# Nanobody variants against a bacterial translation initiation factor

The target was a translation initiation factor from Gammaproteobacteria, or possibly one domain of it.

Target sequence: MPKETRLVYSTESGRFRSDSASSHPVNPDDSVCRVRRETKGRGGKEATVVWDVPGGEAELKSLGKAIKQRLGTGGSVKDGQIVIQGDHVEPILSFLKDKGFQAKKAGG

Starting nanobody sequence: QLQLVESGGGLVQAGGSLRLSCTASGSIFLMGWFRQGPGKEREFVAVIDWIDGGTYYVDSVKGRFTISRDNAKNTLYLQMNSLKSEDTAVYYCAARFFSWSGKTYWGKGTRVTVSS

This is the structural model for those sequences.
């Protein structure tokens, strides 16, 4: 088993980490992201929530940043979910599929 | 399929050019290139964030090497221009996928030899 403990990447290159902390089963080709419009608890304001994205915090923050930049809107990554302001289900599904994810609309 | 297959290596004269490619499948997070020269440890060359397109290079190749991608083909490229003898190495494709493990996957390598 290769061990990569000596190489400390810079911020840009350090994203090639070899010591993952994830304990979930790995099958990236079978993972399905779920996307849902959500309004409860927001006083009528809409959000789009993406979950079941395989990966840790760095992966989800990179994905969330790209979605926010693509759509020109706000959002956050919290508790393994990406929350995007507004109703963007279809654009987010298209974006995810363009990036190689399996993704589907959930609830709704 | 999590197979990384490099191609494009070969023998080239100093000052010449080569283009390496590497094909993957799945939901890619990062892809990049490392190299290992004779008697040396493997070193980072370049990386592209598959999601936002951001790139980063080791200083010794800046201005000479360009990393790029083709999303439709899930293919990573390294355009190597102005090659020098010190660029002689086995070049390895590396990838991280959106996965619960976070593992880095490595190709078998493609040899680049730069002759004077």
């Amino acid at each position: 088993m290769p061990k990569e403990t000596r190489l400390v990447y810079s911020t840009e290159s350090g994203r090639f980490r070899s010591d993952s902390a994830s304990s979930h089963p790995v099958n990236p080709d079978d993972s399905v992201c779920r996307v849902r419009r959500e309004t409860k608890g927001r006083g009528g304001k809409e959000a789009t929530v993406v979950w079941d994205v395989p990966g840790g915090e760095a992966e989800l923050k990179s994905l969330g940043k790209a979605i926010k930049q693509r759509l020109g809107t706000g959002g956050s990554v919290k508790d393994g979910q990406i929350v995007i302001q507004g109703d963007h289900v279809e654009p987010i599904l298209s974006f995810l599929k363009d990036k190689g994810f399996q993704a589907k609309k959930a609830g709704g | 399929q999590l197979q990384l297959v490099e191609s494009g290596g070969g023998l080239v004269q100093a000052g010449g050019s080569l283009r390496l490619s590497c094909t993957a499948s799945g939901s890619i997070f990062l892809m990049g290139w490392f190299r290992q020269g004779p008697g040396k440890e493997r070193e980072f060359v370049a990386v592209i964030d598959w999601i936002d397109g951001g790139t980063y290079y080791v200083d010794s190749v800046k201005g000479r090497f360009t990393i790029s991608r083709d999303n439709a083909k899930n293919t990573l490229y390294l355009q190597m221009n102005s090659l020098k003898s010190e660029d002689t190495a086995v070049y390895y494709c590396a990838a991280r996928f959106f996965s619960w493990s976070g593992k880095t996957y490595w190709g078998k390598g493609t040899r680049v030899t730069v002759s004077s």

The site on the target included a loop bearing Arg15 and Phe16, another around Val53 and Pro54, and a helix containing Glu59 and Leu63, with Lys99 and Phe101 nearby. Numbering is sequential along each chain and follows no antibody scheme.

Nothing was measured in a laboratory: every structure and effect came from prediction. Each variant was made from and compared with the working design, the best so far.

## Variant 1: L30G and R96Y

L30G in the first binding loop (CDR1), together with R96Y in CDR3, reduced predicted binding. Both original side chains had rested against target Phe16, and binder Arg96 had also formed a salt bridge with target Glu59 and a hydrogen bond to the target Arg15 backbone. The variant could not be placed reliably. Glycine removes nonpolar surface and tyrosine removes the charge, so either loss could have been responsible.

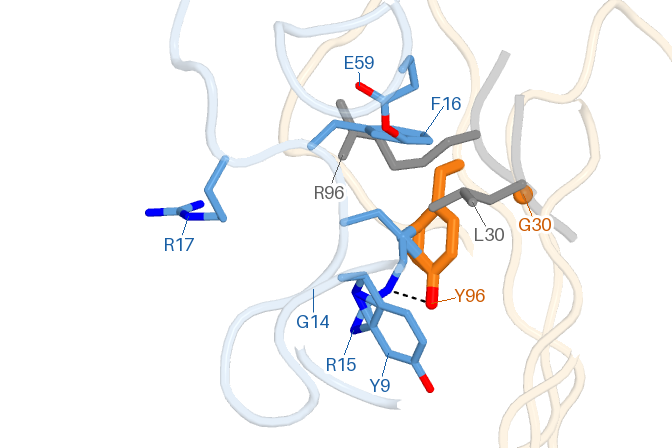
L30G and R96Y, with old side chains in gray, new ones in orange and target residues, including Arg15, Phe16 and Glu59, in blue. In every panel, a dashed line is a polar contact in that particular model; the text follows the consensus of the predictions, so the two can differ.

## Variant 2: S101P

S101P was predicted to be deleterious. Binder Ser101 had only grazed target Ser20, yet the binding mode became uncertain. With so little contact to lose, proline's restricted backbone may have disturbed the shape of CDR3.

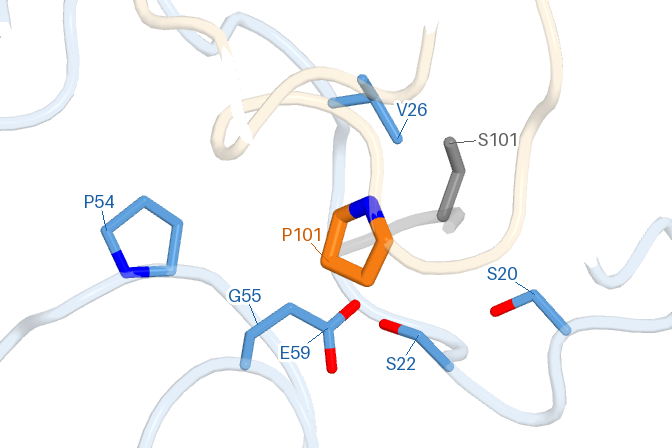
S101P laid onto the earlier pose, near target Ser20 and Ser22.

## Variant 3: W100R

Predicted affinity fell with W100R. In CDR3, Trp100 had lain against target His24, Val53 and Pro54, and the variant had no dependable pose. In this design, a flexible, charged side chain apparently could not replace the broad ring.

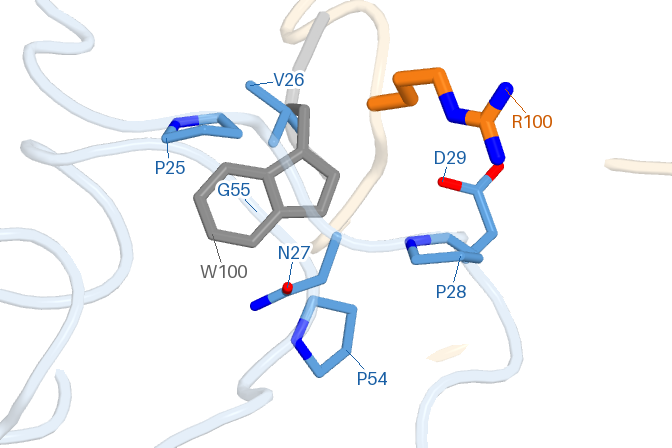
W100R beside target Pro28, Asp29 and Pro54.

## Variant 4: S99Y

The calculation disfavored S99Y. Binder Ser99 had made only slight contact with target Pro54 and Gly55. Tyrosine may have been too bulky for this part of CDR3, but the modelled complex was too uncertain to show it.

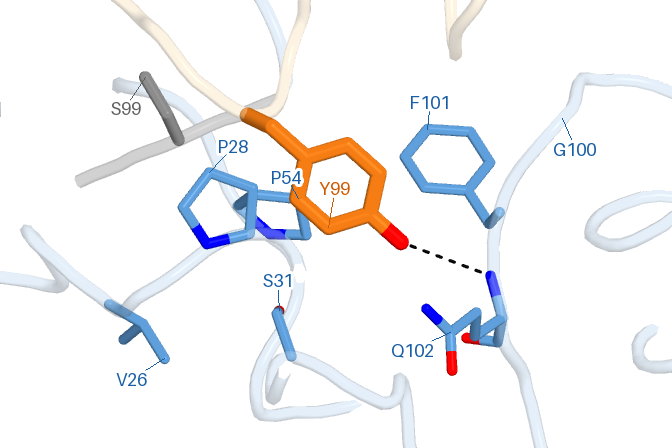
S99Y near target Pro28, Pro54 and Phe101.

## Variant 5: W100P and S101R

Combining W100P with S101R decreased predicted affinity. The pair removed the ring that had covered target Val53 and Pro54 and put a long, charged residue where serine had brushed target Ser20. No reliable pose remained, and this variant alone could not separate the two effects.

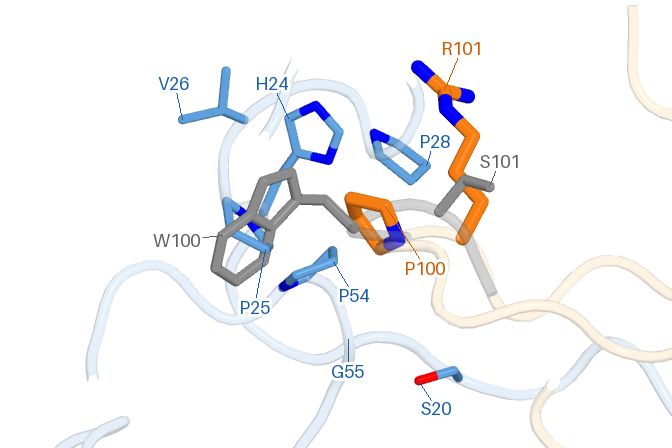
W100P and S101R with target Ser20, His24 and Pro54.

## Variant 6: W100P

W100P alone reduced predicted binding. The pose again became uncertain, so proline did harm even without S101R. Plausibly it both gave up the tryptophan's contacts with target His24, Val53 and Pro54 and constrained the loop.

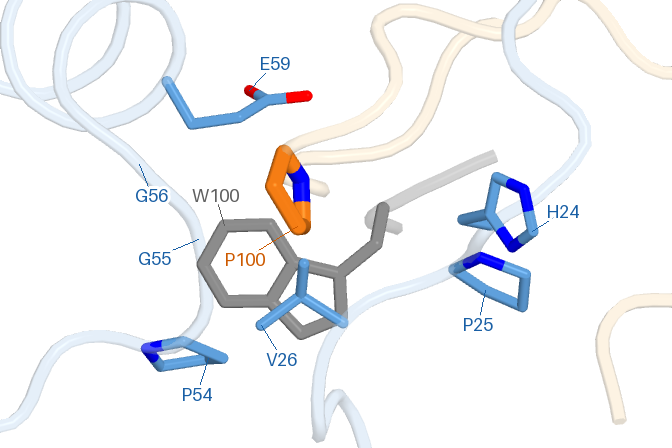
W100P near target His24, Pro54 and Gly55.

## Variant 7: T104I

T104I left predicted binding unchanged and was not kept. Thr104, late in CDR3, had touched target Phe16, whereas isoleucine found no consistent partner. The binder shifted, and its framework Phe44 met target Tyr9, perhaps offsetting the loss.

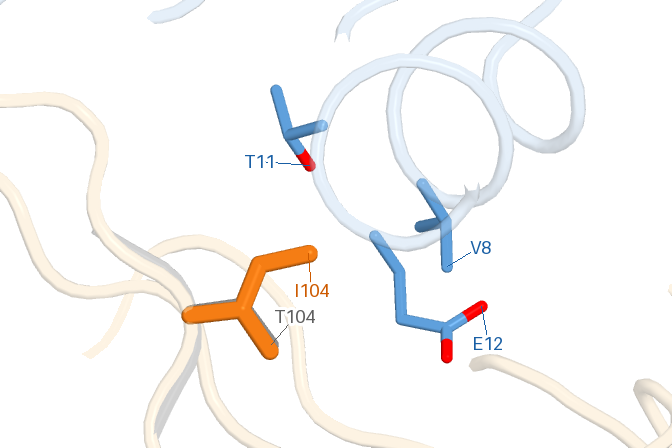
T104I with the old binder laid onto the new pose, near target Val8, Thr11 and Glu12.

## Variant 8: D52I

Predicted affinity rose with D52I in CDR2, and the change entered the working design. Binder Asp52 had scarcely reached target Ser62, but isoleucine settled against Lys65 and Ala66 on the target helix. Binder Trp100 also gained a backbone hydrogen bond to target Asp29. Alanine's methyl group and lysine's hydrocarbon stem offer a nonpolar surface, which probably suited isoleucine despite the nearby positive charge.

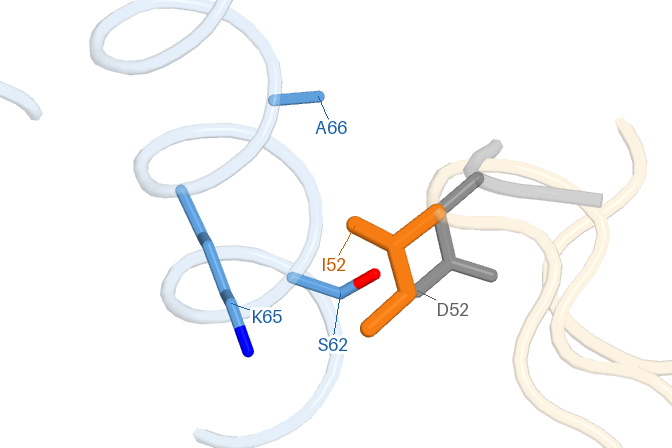
D52I beside target Ser62, Lys65 and Ala66.

## Variant 9: D49E and G102Q

Together, D49E in CDR2 and G102Q in CDR3 improved predicted binding, and both were carried forward. Glutamate preserved aspartate's hydrogen bond to target Ser62. Glutamine lightly touched target Ser18, Gly55, Gly56 and Glu59, where glycine had lacked a steady contact. Binder Phe34 also reached target Tyr9, while binder Ile51 lost target Leu63. These small rearrangements did not identify which change helped.

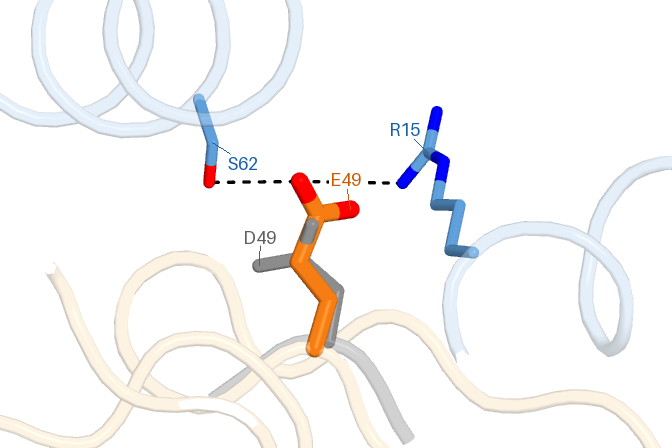
D49E with target Arg15 and Ser62.

## Variant 10: R96G and S101N

R96G with S101N was strongly disfavored by the calculation. Binder Arg96 had leaned on target Arg15 and Phe16 and hydrogen-bonded to the former's backbone, while binder Ser101 had merely skimmed target Ser22. No trustworthy pose emerged. Losing arginine was the likelier cause, although neither change was tested alone.

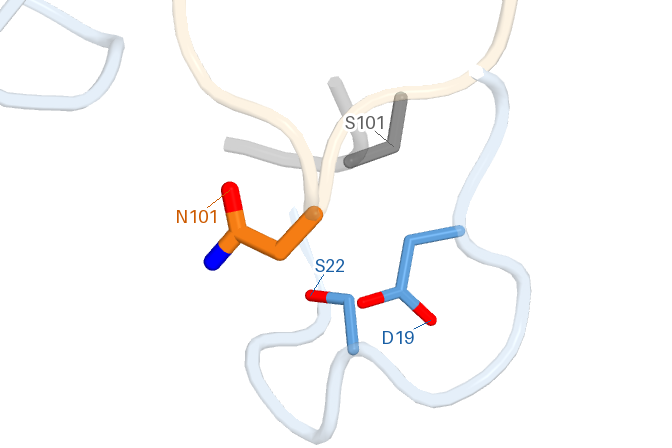
S101N laid onto the earlier pose, near target Asp19 and Ser22.

## Variant 11: W100Q

Predicted affinity fell sharply with W100Q. Binder Trp100 had spread across target His24, Val26, Val53, Pro54 and Gly55, with a backbone hydrogen bond to target Ser22. The variant's placement was uncertain, and the smaller, polar glutamine presumably could not cover that surface.

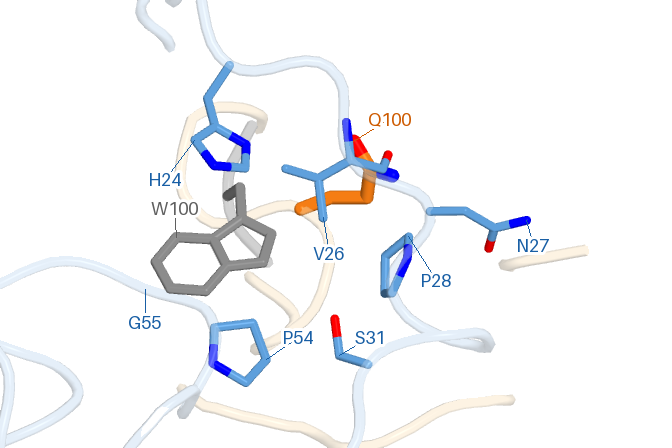
W100Q laid onto the earlier pose, near target His24, Val26 and Pro54.

## Variant 12: I51L

I51L in CDR2 was predicted to be beneficial and joined the working design. Both side chains contacted target Ala66 and Lys99, but leucine reached target Leu63 in place of target Phe101. Because the two are isomers, the gain probably came from shape: branching farther from the backbone may have fitted this patch better.

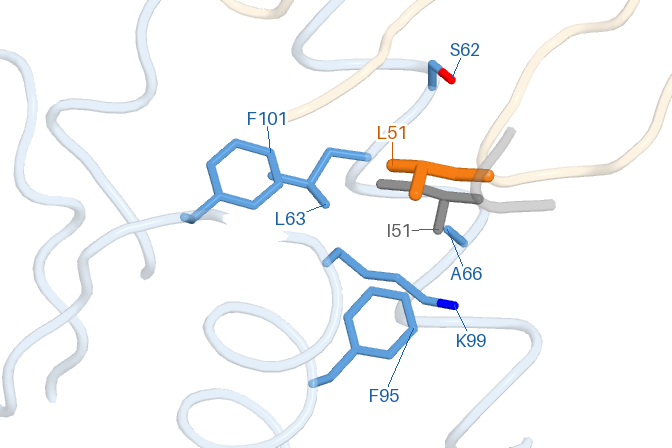
I51L among target Leu63, Ala66, Lys99 and Phe101.

## Variant 13: A95W

A95W, at the base of CDR3, greatly reduced predicted binding. Tryptophan, like alanine, hardly touched target Phe16, but the binder moved. Its Glu49 lost hydrogen bonds to target Ser13 and Ser62, and its Thr104 lost one to the target Arg17 backbone. The added bulk seemingly displaced the interface without supplying useful contact.

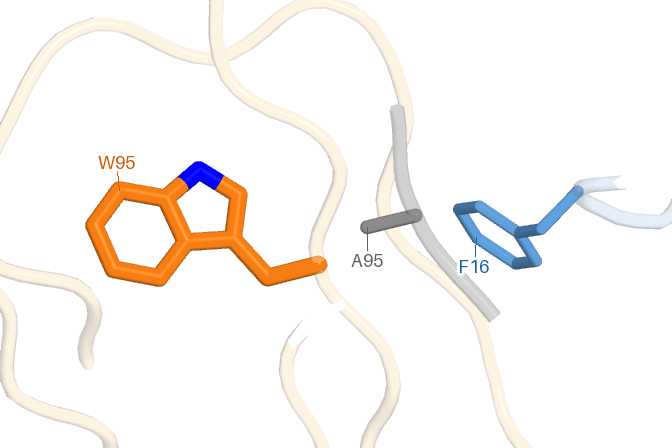
A95W beside target Phe16.

## Variant 14: E49D

The reversal E49D was predicted to be neutral, so glutamate stayed. The shorter aspartate kept the hydrogen bond to target Ser62 but no longer reached target Ser13. Binder Ala94, Arg96 and Thr104 lost contacts along the target's Arg15 to Arg17 stretch. Possibly in compensation, binder Gln102 met target Gly55 and hydrogen-bonded to target Glu59.

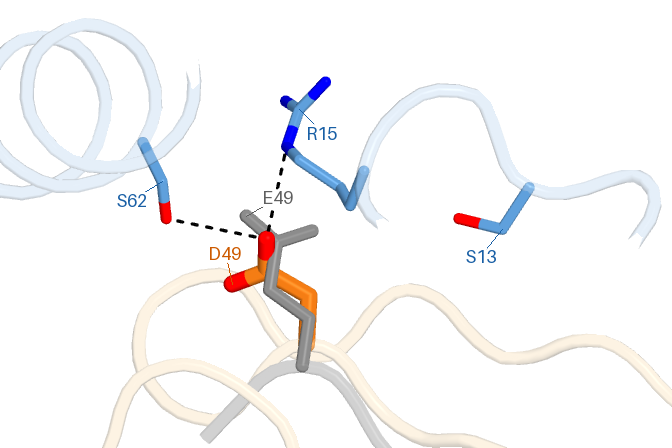
E49D with target Ser13, Arg15 and Ser62.

## Variant 15: Q102S

With Q102S, predicted binding was unchanged, and glutamine was retained. It had only brushed target Gly56 and Glu59, and serine made no lasting contact. The binder shifted, losing contacts with target Ser13, Arg15 and Arg17, and why this cost nothing was unclear. Thus neither residue introduced in variant 9 appeared individually essential.

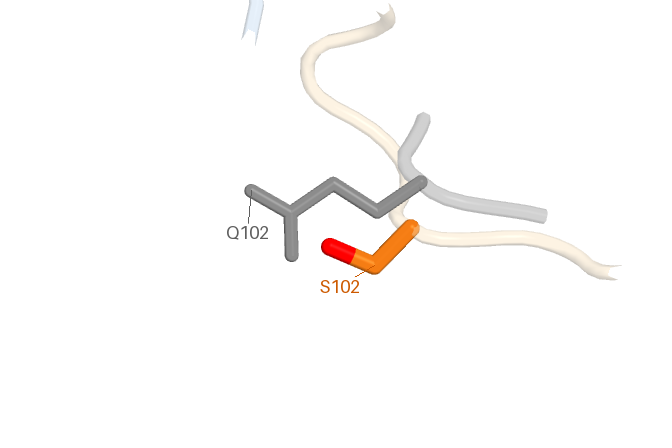
Q102S with the old binder laid onto the new pose and no target residue close enough to draw.

## Variant 16: F98R

F98R caused a large decrease in predicted affinity. In CDR3, Phe98 had nestled against target Glu59, Leu63 and Phe101, and the variant could not be positioned with confidence. Although arginine might have paired with the glutamate, burying its charge against leucine and phenylalanine was probably too costly.

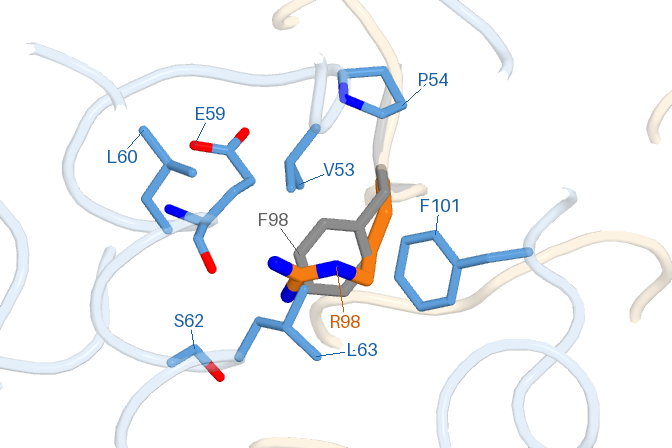
F98R laid onto the earlier pose, near target Glu59, Leu63 and Phe101.

## Variant 17: W100R

Made in the current working design, W100R was predicted to be neutral, and tryptophan stayed. Arginine exchanged the ring's contacts with target Asp52 through Gly55 for a salt bridge and a backbone hydrogen bond to target Asp29, while binder Glu49 lost its hydrogen bond to target Ser13. The same change had been disfavored in variant 3. The intervening changes may have anchored the binder well enough for arginine to use another partner.

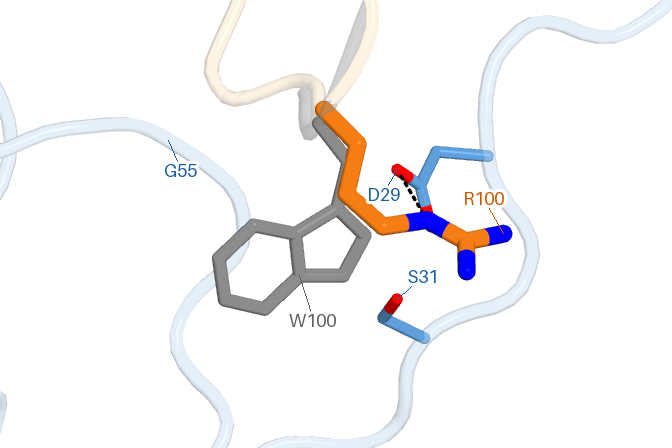
W100R with the old binder laid onto the new pose, near target Asp29, Ser31 and Gly55.

## The final design

Variant 12 was the best overall, carrying D49E, I51L, D52I and G102Q. Its predicted binding was greatly improved over the start, and its interface was modelled with confidence.

Final sequence: QLQLVESGGGLVQAGGSLRLSCTASGSIFLMGWFRQGPGKEREFVAVIEWLIGGTYYVDSVKGRFTISRDNAKNTLYLQMNSLKSEDTAVYYCAARFFSWSQKTYWGKGTRVTVSS

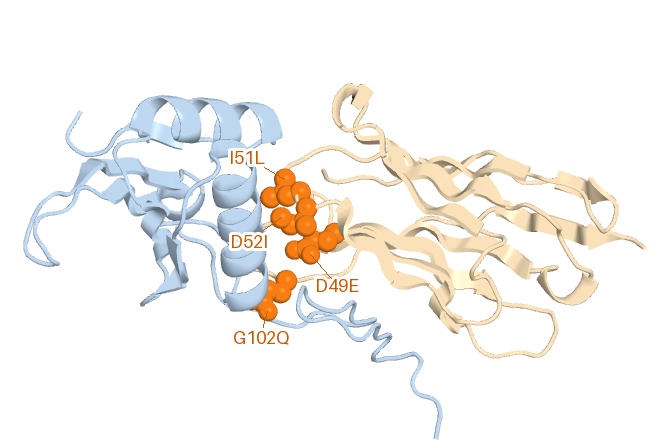
The final complex, with the target in pale blue, the binder in pale orange and the side chains changed from the start as orange spheres.

## What this target wants from a binder

At the target helix, the predictions favored aliphatic side chains in CDR2: Leu51 against target Leu63, Ala66 and nearby Lys99, and Ile52 against target Lys65 and Ala66. These were the only gains traced to single changes. At binder position 49, either acidic residue supplied a hydrogen bond to target Ser62.

In CDR3, the calculation favored aromatic Phe98 against target Leu63 and Phe101, and Trp100 over target Val53 and Pro54. Arginine matched that tryptophan only in the later design, where it reached target Asp29.

Target Phe16 was surrounded by binder Leu30, Phe34, Val47, Ala94, Arg96 and Thr104, with the arginine also pairing with target Glu59. The predictions supported keeping a nonpolar residue at binder position 30 and arginine at 96, though the evidence came only from paired changes. Binder positions 102 and 104 tolerated the replacements tried.

The predictions argued against proline at binder positions 100 and 101, glutamine at 100, bulky aromatics at 95 and 99, and arginine at 98.